A nanobody against the divalent cation tolerance protein CutA

The target was CutA from Sphingobacteriaceae: MVNVIIYLKKEFKAEELVSFLLSEKLIATASIDENNISYQIHNDRLHKEVYSVITAKTKAVLLNNIIKVVEEKVGADVLINSTPIVGSNKIFDELVKDNTKKN

The starting binder was a 125-residue nanobody: QVQLVESGGGLVQAGGSLRLACIASGRTRSLVIVAWFRQAPGKEREFVAAIYRFSTSIYYGESVKGRFTISRDNAKNTVYLQMNRLKPEDTAVYFCAATLRPTKEYYRPESYDFWGQGTQVTVSS

The site comprised helical target residues E16, L17, F20, S23, E24, E72, K73 and V74, with loop residues E11, F12 and K13. The nanobody's CDR1 lay against S23, E24 and K73, CDR2 reached from the loop onto the helices, and CDR3 met E72 and K73. Numbering is sequential along each chain, not an antibody scheme. All structures and binding outcomes here were computed, and none was measured.

1. With S30K and V32T in CDR1 and T56V in CDR2, the binder was predicted to engage the target far less readily. Originally, S30 hydrogen-bonded to target K73 through a backbone group, V32 rested against that lysine, and T56 paired backbones with target E11. The mutant could not be placed reliably. A lysine beside K73 may have been repelled, but no substitution was tested alone.

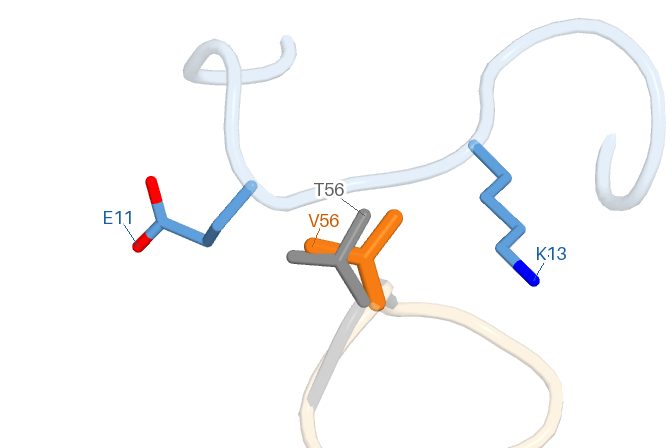
T56V overlaid on the earlier pose near target E11 and K13, with the old side chain gray, the new one orange and target residues blue. Only one of the repeated predictions is pictured each time, with dashes for its possible hydrogen bonds; the text goes by what most predictions agree on, which may be fewer bonds.

2. V32A in CDR1 and R53K in CDR2 made the binder stickier in the model. A32 gave up valine's contact with target K73, while K53 kept the salt bridge to target E16 and also packed against it. Lysine may fit that glutamate more snugly, though either substitution could have supplied the gain. This mutant became the baseline.

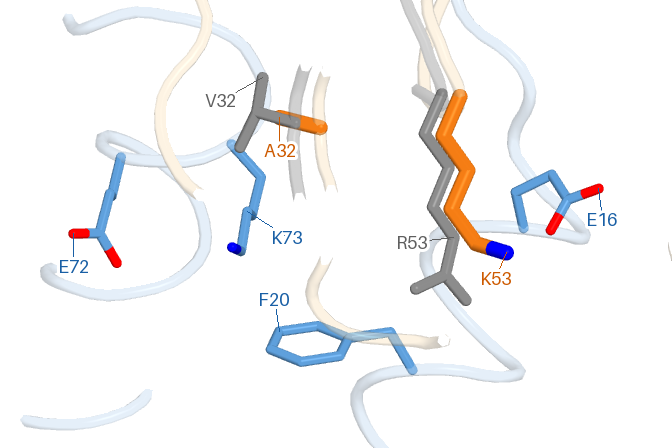
R53K and V32A with target E16, F20, E72 and K73.

3. R29H in CDR1 appeared inconsequential for predicted binding. Histidine lay against target S23 just as arginine had, suggesting that this contact needed no positive charge. The baseline was unchanged.

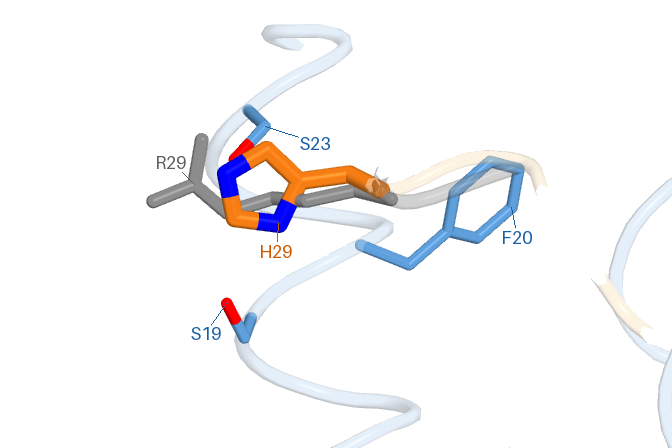
R29H with target S19, F20 and S23.

4. The S55K mutant, in CDR2, was expected to bind worse. Lysine kept serine's contact with target F12 and added a salt bridge to E11, and binder T56 now touched target K13. In CDR3, however, L100 lost its backbone hydrogen bond to target K73. The new ion pair may have pulled the binder slightly out of register, and it was not kept.

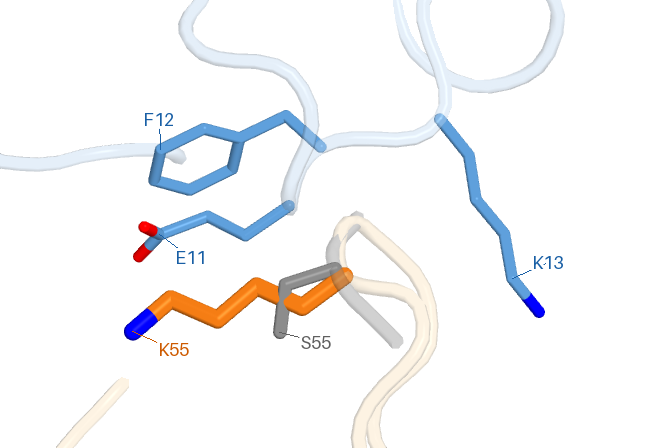
S55K with target E11, F12 and K13.

5. K53R with F54M, both in CDR2, greatly reduced the computed affinity. Baseline F54 had nestled among target E16, L17, F20 and K73, its backbone bonded to that of K13, whereas the mutant had no dependable pose. Since arginine at 53 had bridged to target E16 in the starting design, the likelier cause was exchanging a rigid aromatic ring for flexible methionine.

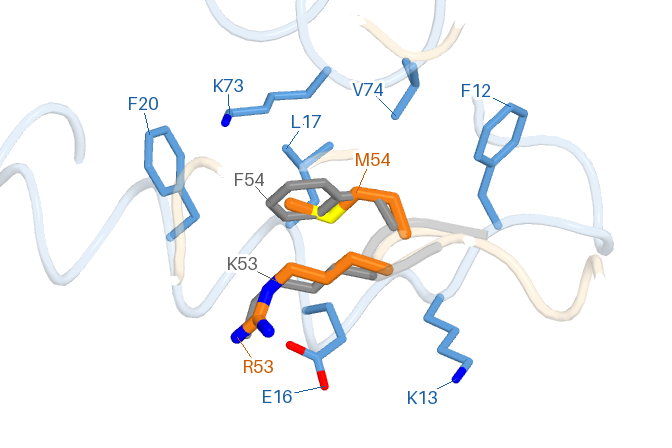
F54M and K53R with target F12, K13, E16, L17, F20, K73 and V74.

6. Carrying R27L and S30F in CDR1, the binder was predicted to associate far less readily. Its position became uncertain, leaving no new contacts to read. Leucine could not reproduce R27's salt bridge to target E24, and phenylalanine may have been too bulky where S30 bonded to target K73. The baseline stood.

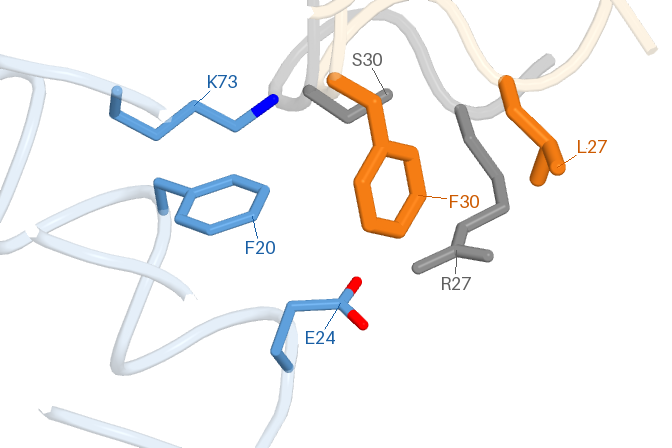
S30F and R27L with target F20, E24 and K73.

7. R29E in CDR1 and F54R in CDR2 left the modelled binder much less sticky. No convincing complex emerged. Arginine would bring charge into the largely hydrophobic seat of F54, while glutamate, replacing the residue on target S23, might be repelled by target E24. Either could have been responsible.

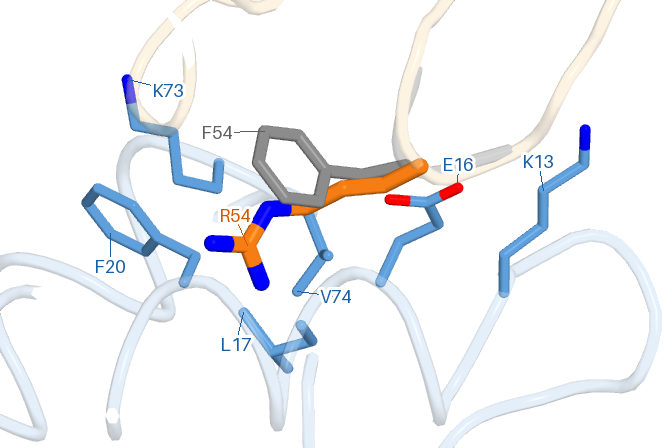
F54R overlaid on the earlier pose among target K13, E16, L17, F20, K73 and V74.

8. T56S in CDR2 with R101H in CDR3 appeared detrimental to predicted binding. S56 preserved the backbone pairing with target E11 and added a hydrogen bond to that residue's backbone. R101 had packed against target E72 and formed a salt bridge with it, but the shorter, mostly neutral histidine only grazed it. That loss probably outweighed any gain at 56, and both were dropped.

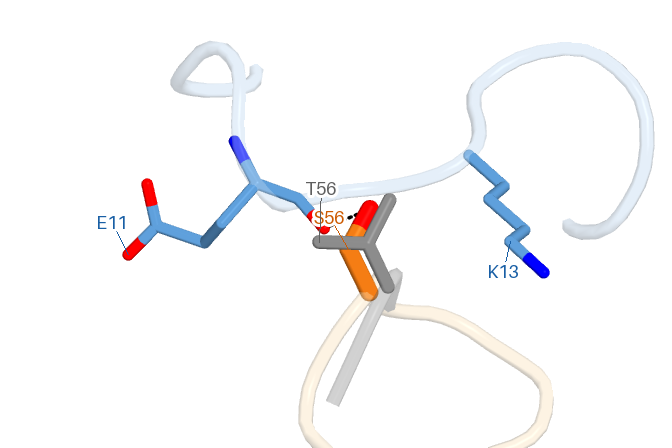
T56S with target E11 and K13.

9. The R29L and S30L mutant, in CDR1, was expected to bind far worse. The baseline contacts were with target S23 and K73, respectively, and the model could not settle on a new arrangement. Position 29 had tolerated histidine, so suspicion fell on the larger residue at 30, although the cost of leucine at 29 was unknown.

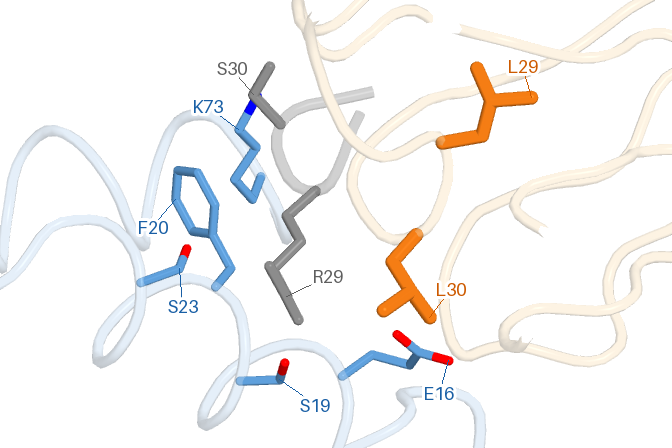
R29L and S30L overlaid on the earlier pose near target E16, S19, F20, S23 and K73.

10. F54R, S55D and T56S together sharply lowered the computed affinity. This CDR2 stretch had gripped target E11, F12 and K13, and no trustworthy pose remained. Serine at 56 had already proved compatible with the pose, which pointed to the missing ring at 54 or to an aspartate near target E11.

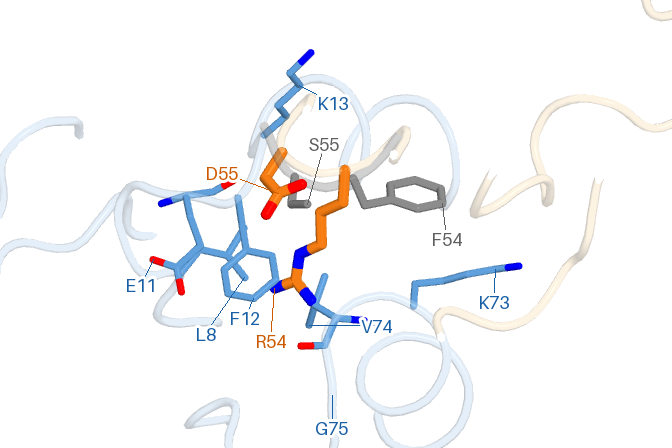
F54R and S55D overlaid on the earlier pose near target L8, E11, F12, K13, K73, V74 and G75.

11. With F54L in CDR2 and P102R in CDR3, the binder was predicted to bind far less readily. P102 had rested on target E72 and K73, but the mutant's contacts could not be assigned. Leucine, though hydrophobic, may have covered target L17 and F20 less well than phenylalanine. This pair alone could not separate the effects.

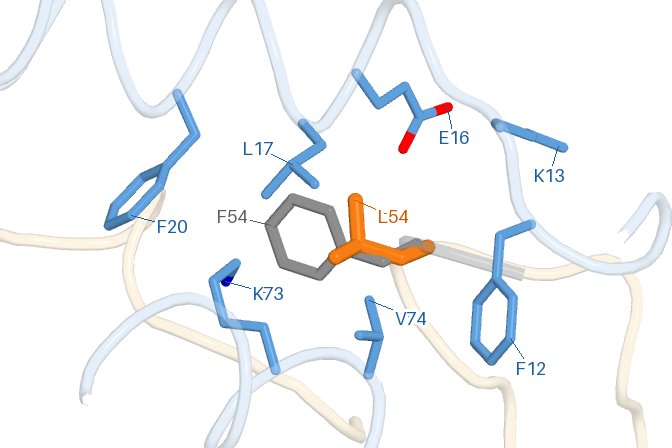
F54L with target F12, K13, E16, L17, F20, K73 and V74.

12. R27M in CDR1 by itself rendered the modelled binder far less sticky. Methionine retained a long side chain but no charge to pair with target E24, and the complex became ill-defined. The salt bridge thus seemed to be an anchor, which could also account for the R27L result.

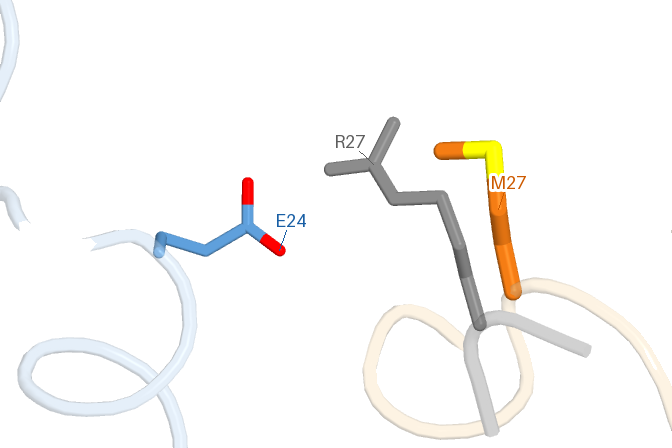
R27M with target E24.

13. P102S in CDR3 appeared highly beneficial to predicted binding. Proline had only packed on target E72 and K73, whereas serine formed a backbone-to-backbone hydrogen bond with E72 and lay against K73 and V74. Binder T56 also gained contact with target K13. Proline has no amide hydrogen, so removing it plausibly supplied a donor and relaxed the loop. This became the baseline.

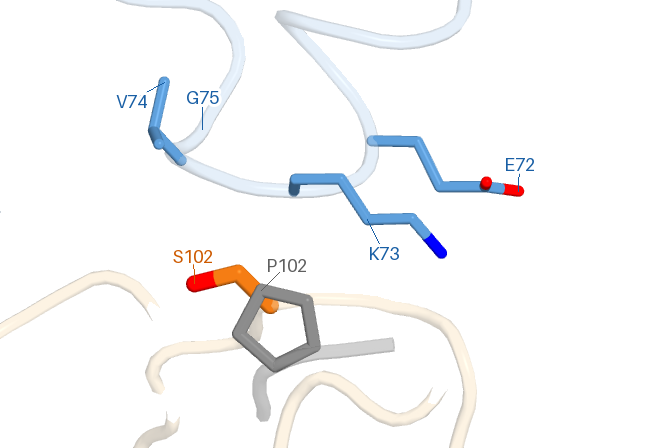
P102S with target E72, K73, V74 and G75.

14. The S102R mutant was expected to bind about the same. Arginine kept the backbone bond to target E72 and the packing on K73 and V74, and reached F12, while binder T56 lost touch with target K13. Such different side chains performing alike suggested that the backbone mattered most here, and implicated F54L in mutant 11. Serine stayed.

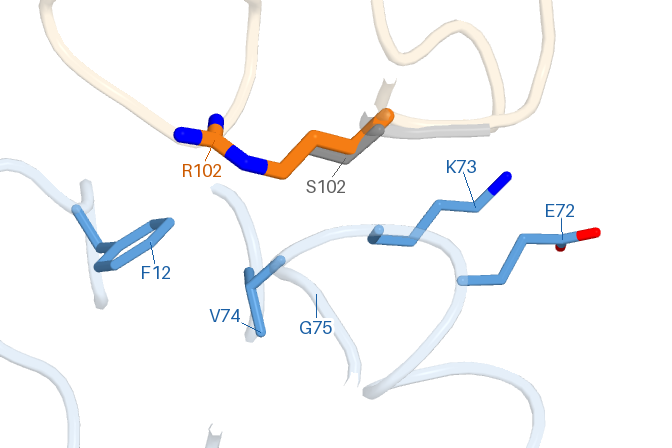
S102R with target F12, E72, K73, V74 and G75.

15. R29H and S30T in CDR1, with Y52F in CDR2, raised the computed affinity. Where R29 had touched target S23, H29 packed on F20 and E24 and hydrogen-bonded to E24. T30 kept the backbone bond to target K73 and added packing on F20. Residue 52 made no persistent target contact before or after, and binder T56 lost its contact with target K13. Better coverage of F20 was a plausible explanation, but R29H alone had been neutral on an earlier baseline, and the credit could not be divided. All three were carried forward.

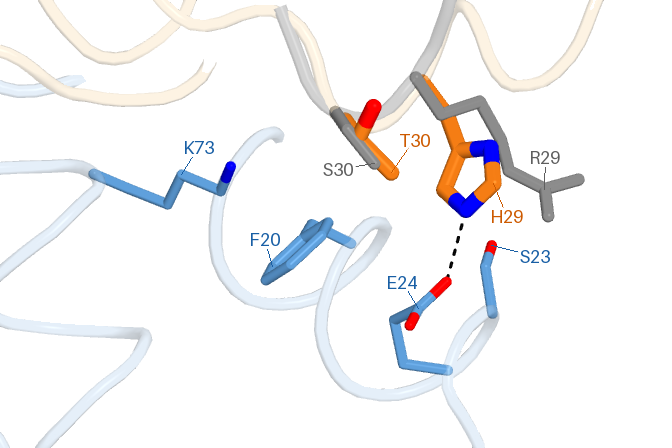
R29H and S30T with target F20, S23, E24 and K73.

16. With V34T in CDR1, the binder was predicted to bind as before. Neither valine nor the similarly shaped threonine made lasting contact with the target, and the baseline was retained.

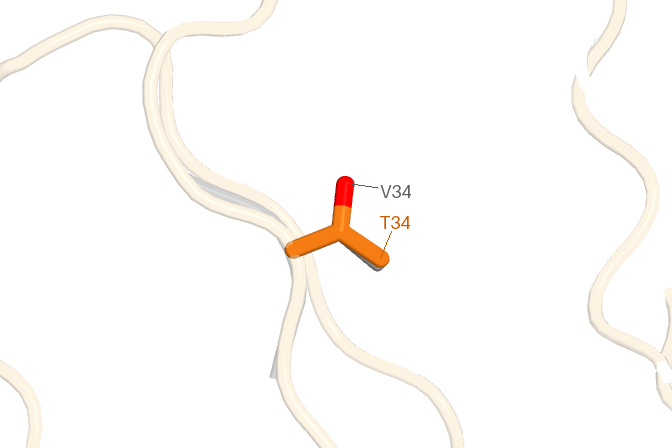
V34T, with no target residue close enough to draw.

The best design was mutant 15, carrying R29H, S30T, V32A, Y52F, R53K and P102S. It had a confidently modelled interface and was predicted to bind far better than the starting nanobody.

Its sequence was: QVQLVESGGGLVQAGGSLRLACIASGRTHTLAIVAWFRQAPGKEREFVAAIFKFSTSIYYGESVKGRFTISRDNAKNTVYLQMNRLKPEDTAVYFCAATLRSTKEYYRPESYDFWGQGTQVTVSS

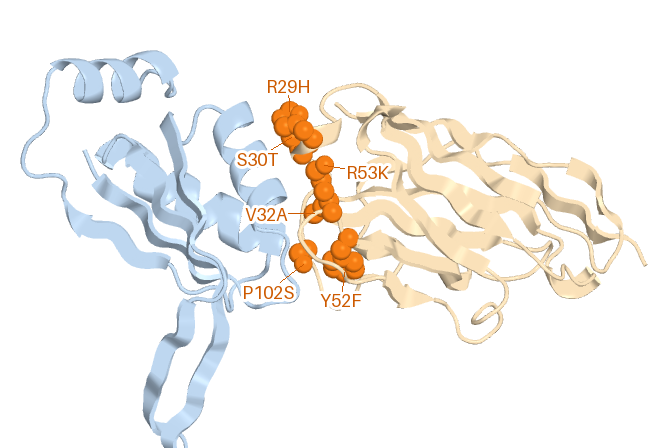
The final complex, with the target pale blue, the binder pale orange and side chains differing from the start as orange spheres.

Overall, the predictions favored positive binder residues facing the target's glutamates: R27 at E24, K53 at E16 and probably R101 at E72. They favored phenylalanine at 54 against target L17 and F20, although its replacements were never tested alone. A small hydroxyl-bearing residue suited binder position 30, with T30 and H29 together covering target F20. Backbone hydrogen bonds tied binder 54, 56, 100 and 102 to target K13, E11, K73 and E72, respectively, and either serine or arginine served at 102. The predictions argued against proline there, an uncharged residue at 27, lysine at 55 despite its salt bridge and, less certainly, large side chains at 30.